The target is a lysozyme from Hyphomicrobiales.

Target sequence: MDDDLLNLIRKHEGFRASAYRDTRGYLTIGYGRLIDARRGGGITRQEAEFLLAGDTKRAEATVRALYHGADGFTAARYNALVSMAFNLGRGGMRRFTNMSAAIACNDWELAADEALNSVWARQVPARAHEIARALRGS

Starting minibinder sequence: MIFEEKPIKVKVGDREETLKAKVERLEKKGDRYIFAVKVINEKGQEIPIYFIASEKGIFAGLQKNDLKISREDIELAKEAAKKLAKEVVKELQ

Folding the sequences together gives this model.
Amino acid sequence: MDDDLLNLIRKHEGFRASAYRDTRGYLTIGYGRLIDARRGGGITRQEAEFLLAGDTKRAEATVRALYHGADGFTAARYNALVSMAFNLGRGGMRRFTNMSAAIACNDWELAADEALNSVWARQVPARAHEIARALRGS
Amino acid sequence: MIFEEKPIKVKVGDREETLKAKVERLEKKGDRYIFAVKVINEKGQEIPIYFIASEKGIFAGLQKNDLKISREDIELAKEAAKKLAKEVVKELQ
């Protein structure tokens, strides 16, 4: 890797963490990466896999911060909660107060019911039902 | 009053303490009562505890994973919250 070249490009492009419009009005992010589909922009599968790994670690951290007993969850329950946290983020997960109480008390049937009793479940019903089934453990 | 802070005396092993406990939220879901209880121990630490009560029993769990509170202090807090929850359940029946 040529560090002088990379530093020059970092300097010329600047870093933007959020999407912005370039001088011609096309969506761009990071160090000048075109992401506007109108001009063939986007990311590669390899880049998406890199982002997925980091985003999944963030979702795992959310689950571990919200649920005291996370180290003792079955793989199915842990993965279901991580998938839910990936979709909702920490703020969204915190709104599920009755599900959180159920999980804290090891009441997985109530946890599944409360996950389904939500605006989220109505917006993504297939995903929510798959997650609820995994929480119940059947 | 269900939502008033109450002193609760508890004993776990050789330790006996009086903790303050308050039901902050109570909700009925089907055959279950869900309690959010705040316990304040003698050190002034706030320990948020969930309880679920039903015909199958009363089950307790910590609300937060990142509490830096000793295992023994958590056990005292759970016992205080359990005593309060039992009294509240009797009043609701």

Every structure and binding outcome described here is a computed prediction, and none has been measured.

## Arginine at 50

What does Y50R do in the binder's fourth strand? Predicted affinity falls sharply. The original tyrosine lies against the target's helical residues Ser100, Ala101 and Ala104, whereas the mutant cannot be placed reliably. A flexible, charged arginine is probably a poor replacement for a flat ring over such small side chains.

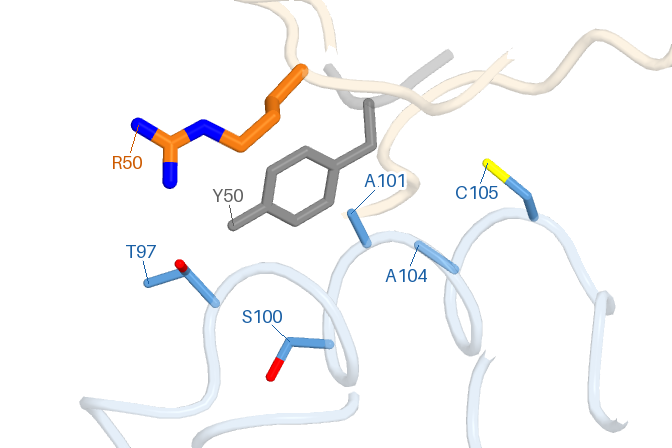
Y50R, with the old side chain in gray, the new one in orange and target residues Thr97, Ser100, Ala101, Ala104 and Cys105 in blue. These views use one predicted model apiece and draw its polar contacts as dashes; a bond that most other predictions lack is treated as absent in the text.

## Tyrosine at 63

How does the loop substitution Q63Y fare? Predicted binding is weaker. The binder's Gln63 has no consistent target contact to lose, yet with tyrosine the modelled complex becomes uncertain. The loop may accommodate a bulky ring poorly.

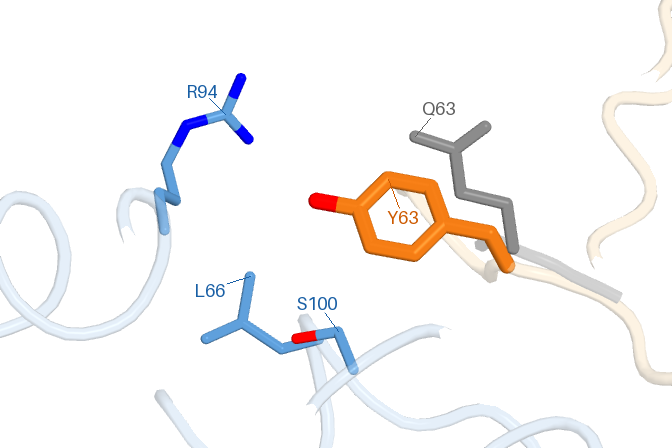
Q63Y beside target residues Leu66, Arg94 and Ser100.

## Positions 25 and 50

What happens with R25I/Y50N, in the second and fourth strands? Predicted affinity falls steeply, and no dependable binding arrangement emerges. Isoleucine cannot reproduce the hydrogen bond from binder Arg25 to target Asn98, and asparagine lacks the ring that covers target Ser100, Ala101 and Ala104. Either loss, or both, could be responsible.

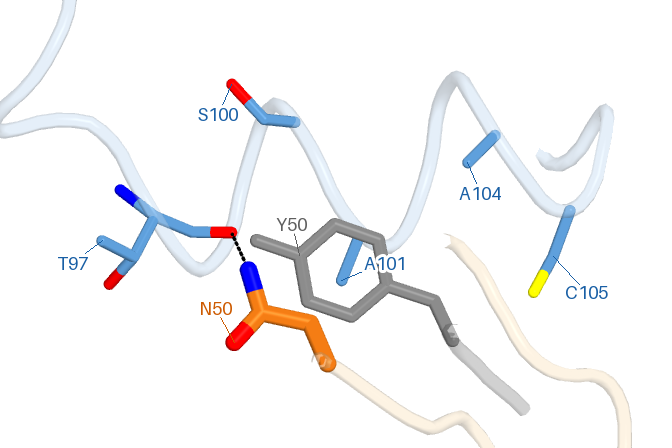
Y50N with target residues Thr97, Ser100, Ala101, Ala104 and Cys105.

## Glycine at 65

What if N65G removes a side chain from the binder's loop? Predicted affinity rises, and this mutant becomes the current lead. The asparagine forms hydrogen bonds to the target's His68 and the backbone of its Arg64. Glycine trades these for a hydrogen bond between its own backbone and that of target Ala65. Its conformational freedom may let the loop settle more comfortably against the end of that helix.

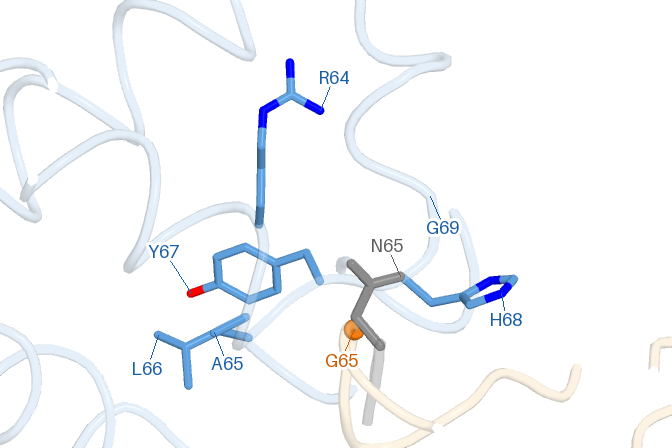
N65G alongside the target stretch from Arg64 to Gly69.

## Leucine at 29

How does K29L, in the second strand, affect the current lead? It makes predicted binding much weaker. Binder Lys29 rests against target Glu114 and forms a salt bridge with it. Leucine has no charge to offer this acidic partner, which may be why the mutant finds no convincing position on the target.

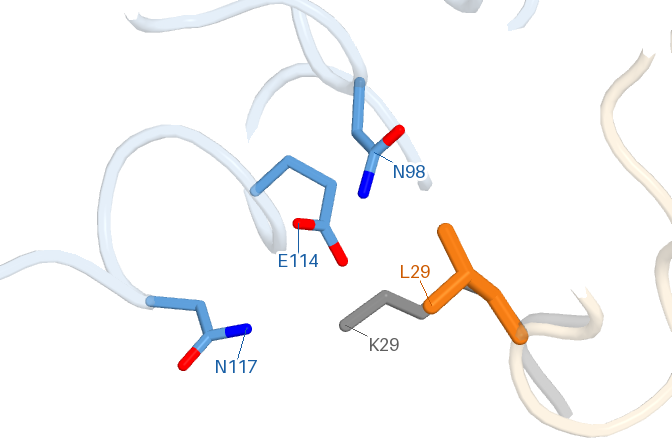
K29L near target residues Asn98, Glu114 and Asn117.

## Aspartate at 64, alanine at 65

What comes of the loop pair K64D/G65A? A large fall in predicted affinity. Binder Lys64 grazes target Ala65, Leu66 and His68, while the aspartate grazes target Ala65 and Arg94. The new alanine keeps the backbone hydrogen bond to target Ala65 and adds packing against that residue and neighbouring Tyr67 and His68. Charge reversal or a stiffer loop could outweigh the added contact.

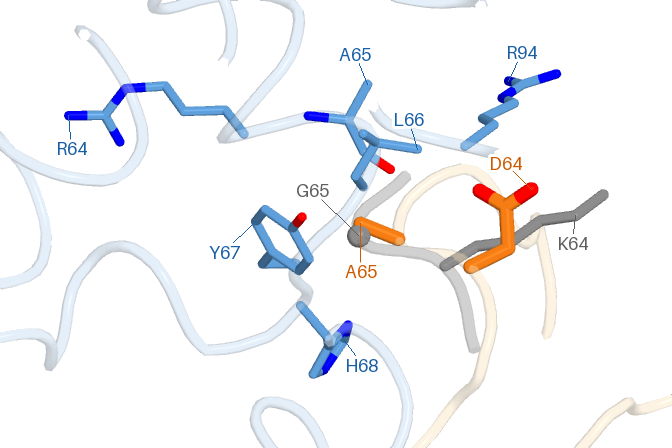
K64D/G65A with target residues Arg64 to His68 and Arg94.

## Positions 60 and 63

Does A60T/Q63Y, in the fifth strand and the following loop, make a difference? Yes, predicted binding is far weaker. Both original residues meet the target only lightly. Threonine now forms a hydrogen bond to the backbone of target Cys105, and tyrosine to target His68, each also leaning on its partner. However, binder Tyr50 loses contact with target Ser100, so the larger side chains may shift how the sheet sits.

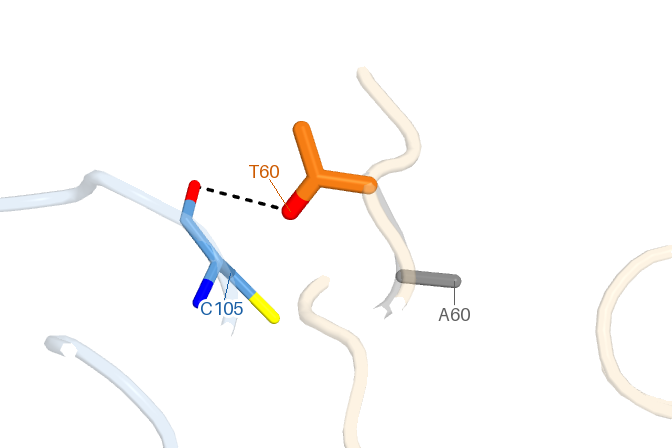
A60T next to target Cys105.

## Positions 29 and 62

What about K29H/L62T, in the second and fifth strands? Predicted affinity falls a long way, and the binder's placement becomes doubtful. Histidine is shorter than lysine and mostly neutral, making it an unlikely salt bridge partner for target Glu114. Threonine offers less hydrophobic surface than the leucine that rests on target His68. Their separate effects are unresolved.

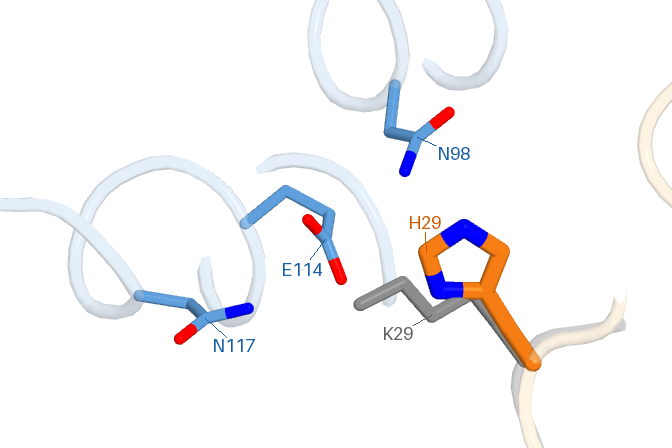
K29H overlaid on the earlier design's pose, with target residues Asn98, Glu114 and Asn117.

## Tryptophan at 50

How does the larger ring of Y50W behave in the fourth strand? Predicted affinity is essentially unchanged, and the current lead keeps tyrosine. Tryptophan still covers target Ala101 and Ala104 and reaches Thr97 in place of Ser100, while binder Ile34 loses contact with target Leu110. Set beside the arginine and asparagine mutants, this suggests that an aromatic face is what suits the patch.

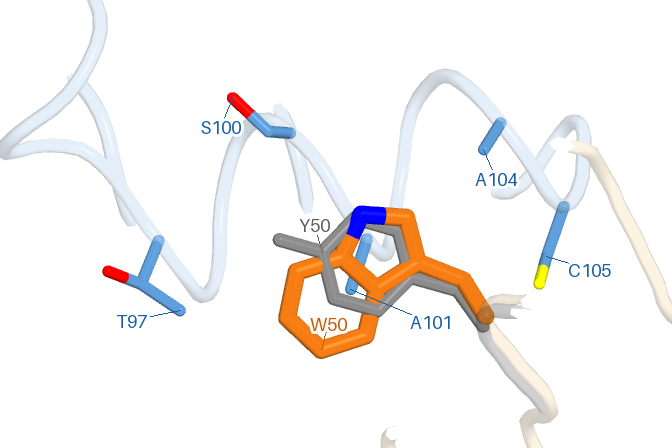
Y50W with target residues Thr97, Ser100, Ala101, Ala104 and Cys105.

## Asparagine at 64, lysine at 65

What if K64N/G65K moves the loop's lysine along by one position? Predicted binding weakens. Binder Asn64 retains only a glancing contact with target His68. The new lysine forms a hydrogen bond to the backbone of target Arg64, replacing glycine's bond to target Ala65. This partly resembles the starting arrangement, though either substitution could account for the outcome.

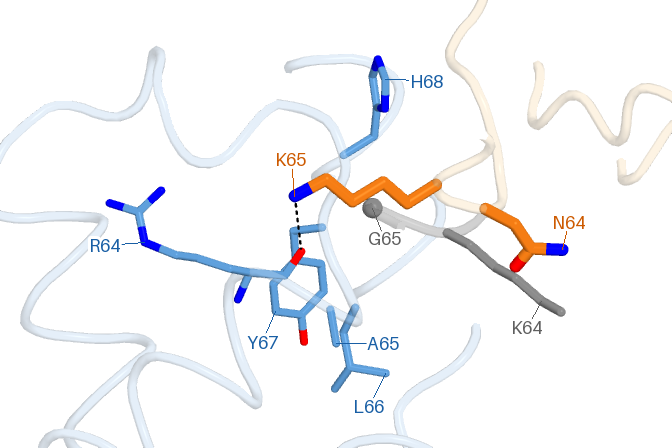
K64N/G65K beside target residues Arg64 to His68.

## Asparagine at 61

What is the effect of G61N in the fifth strand? Predicted affinity falls heavily. Binder Gly61 only skims target Ala104 and Cys105, but with asparagine the complex is no longer modelled reliably. There may be too little room for a side chain between the strand and the target helix.

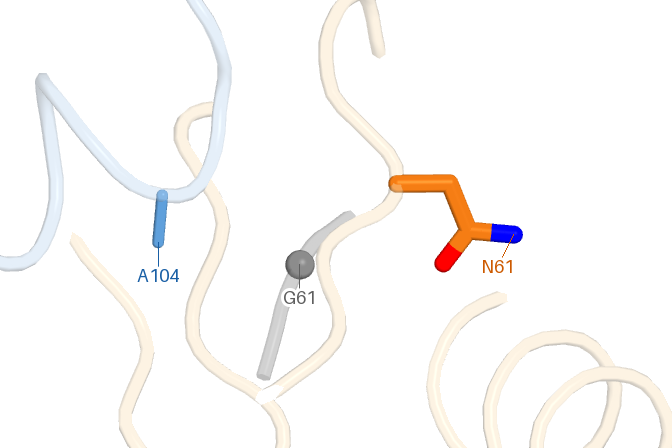
G61N superimposed on the earlier design's pose, with target Ala104.

## Glycine at 62

And L62G, one step along the same strand? Predicted binding is much weaker, with no trustworthy placement of the binder. Glycine removes the side chain that lies against target His68. It also tends to destabilize strands, so both packing and local structure may suffer.

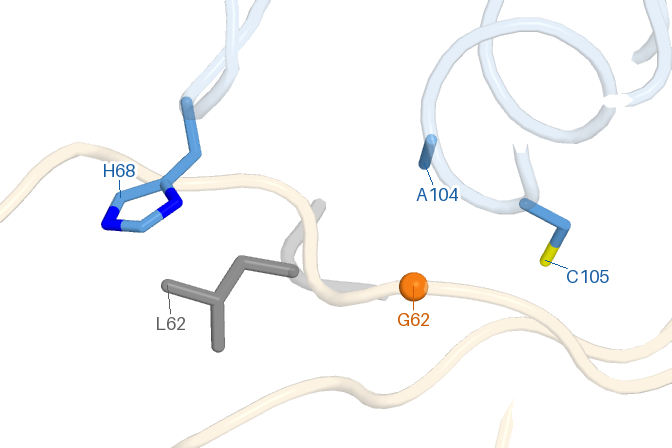
L62G laid over the earlier design's pose, with target residues His68, Ala104 and Cys105.

## Alanine at 65

What does G65A do on its own? Predicted affinity falls. The backbone hydrogen bond to target Ala65 survives, and the alanine again adds contact with target Ala65, Tyr67 and His68. Glycine's flexibility appears to be worth more to this loop than the extra packing. The fall is smaller than for K64D/G65A, suggesting that the aspartate carries its own cost.

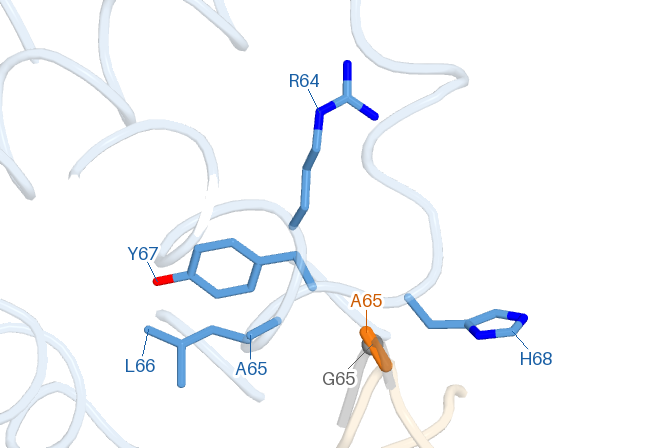
G65A alongside target residues Arg64 to His68.

## Leucine at 64

How does the loop respond to K64L? Predicted binding becomes far weaker. Of the lysine's light contacts with target Ala65, Leu66 and His68, leucine keeps only the last. Elsewhere, binder Ile52 gains contact with target Asp107, while binder Tyr50 parts from target Ser100. The lysine may help set the binder's orientation, although its own contacts do not explain so large an effect.

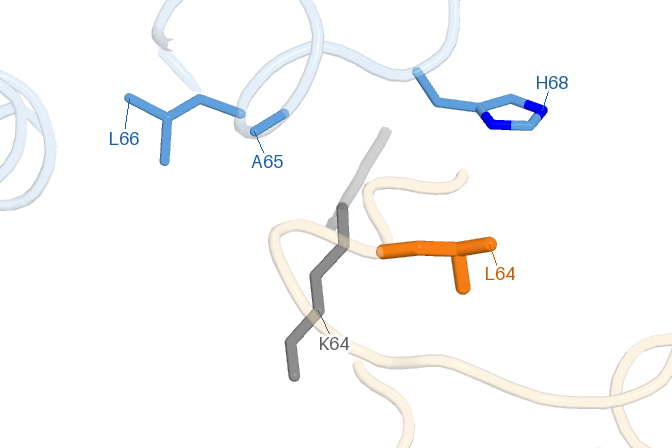
K64L with target residues Ala65, Leu66 and His68.

## Phenylalanine at 32

What follows from R32F in the third strand? Predicted affinity falls sharply, leaving the binding arrangement uncertain. Binder Arg32 forms a salt bridge with target Asp107 and lies along target Leu110. Phenylalanine could in principle supply hydrophobic contact but cannot pair with the charge, which is probably the important loss.

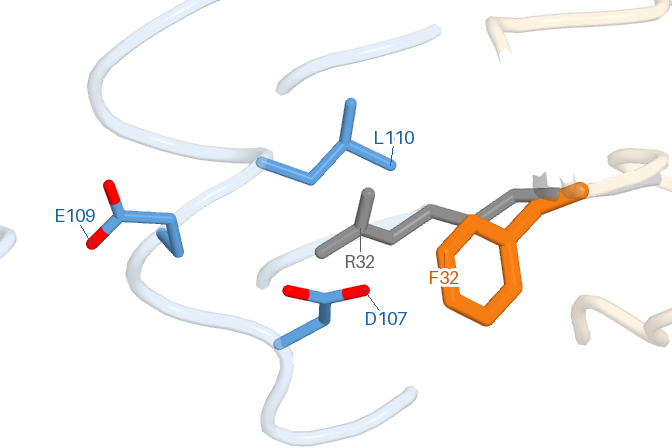
R32F overlaid on the earlier design's pose, with target residues Asp107, Glu109 and Leu110.

## Phenylalanine at 62

How does L62F, in the fifth strand, compare with the current lead? Its predicted binding is much weaker. Leucine sits against target His68, whereas phenylalanine merely brushes target His68 and Ala104. Binder Gln63 gains contact with target Tyr67 and a hydrogen bond to the backbone of target Ser100, and binder Ile52 reaches target Asp107. Binder Tyr50, however, loses target Ser100 and Ala104. The bigger ring seems to displace the interface.

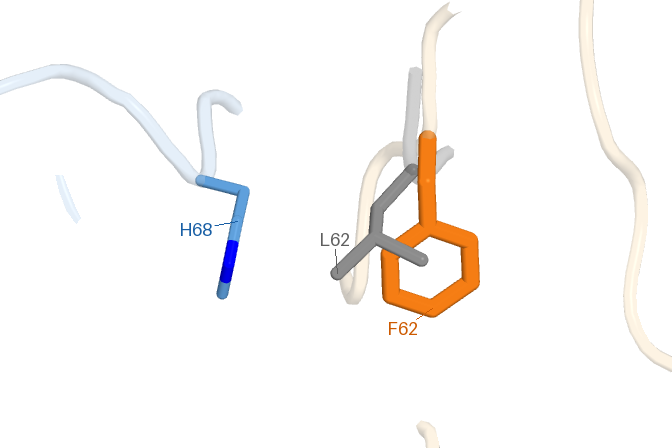
L62F next to target His68.

## Positions 63 and 71

What does Q63G/R71E bring to the loop and the first helix? Predicted binding is stronger, and both substitutions join N65G in the current lead. Glycine, like the glutamine before it, makes only faint contact with target Leu66. Binder Arg71 has no lasting contact, while the glutamate just reaches target His68. A more flexible loop or a better charge match could help, but neither substitution is tested alone.

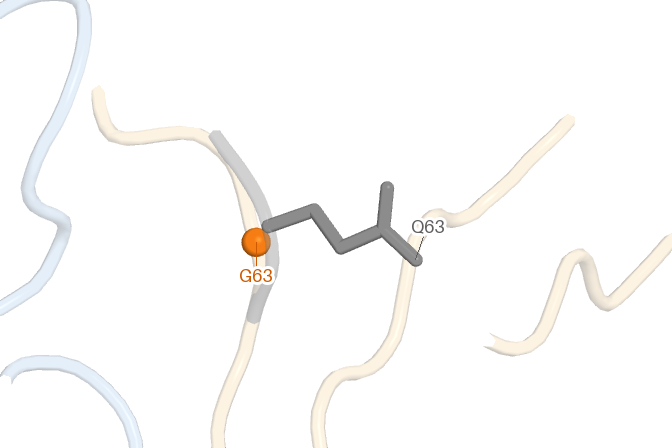
Q63G, with no target residue near enough to be drawn.

## Alanine at 51

What happens when F51A trims a side chain in the fourth strand? Predicted affinity rises, and the current lead takes up the substitution. Phenylalanine and alanine both make only marginal contact with target Cys105, so the local contacts do not explain the gain. Binder Glu71 now forms a hydrogen bond to target His68, perhaps because removing the ring lets the binder's helix adjust.

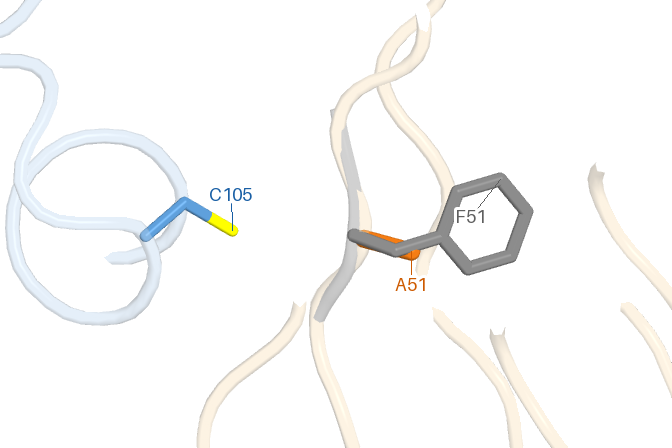
F51A beside target Cys105.

## What the predictions favor

The best design in the series carries F51A/Q63G/N65G/R71E, and its predicted binding is far stronger than that of the starting design.

Final sequence: MIFEEKPIKVKVGDREETLKAKVERLEKKGDRYIFAVKVINEKGQEIPIYAIASEKGIFAGLGKGDLKISEEDIELAKEAAKKLAKEVVKELQ

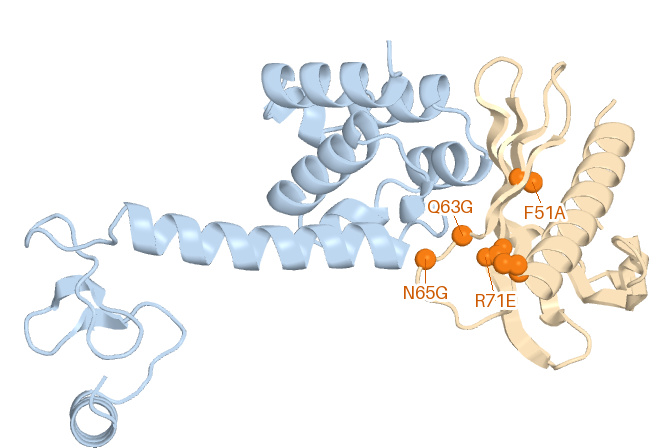
The whole final complex, with the target in pale blue, the binder in pale orange and the side chains that differ from the start as orange spheres.

The predictions favor a binder that lays its sheet across the target's helices, with an aromatic ring at position 50 covering target Ala101 and Ala104. Tyrosine and tryptophan serve about equally. Nearby, binder Ile34 meets target Asn98 and Leu110, and binder Ile52 meets target Cys105, though neither isoleucine is varied here. At binder position 62, leucine suits target His68 better than glycine or phenylalanine does.

Long, positive side chains are favored opposite the target's acidic residues: binder Lys29 pairs with target Glu114, and binder Arg32 with target Asp107. The binder's Arg25 and Glu27 add hydrogen bonds to target Asn98.

In the binder's fifth strand and loop, the preference is for glycine at 61 and 65 and lysine at 64, with Gly63 and the helix residue Glu71 favored as a pair. In the final model, binder Gly65 and Asp66 bond backbone to backbone with target Ala65, and Asp66 also forms a salt bridge with target Arg90. Binder Glu71 bonds to target His68 once position 51 is a small alanine.

The predictions argue against removing the ring at binder position 50, losing the positive residues at 29, 32 or 64, or adding bulk at 61, 62, 63 or 65. Extra contacts alone are a poor guide, since several mutants gain them while their predicted affinity falls.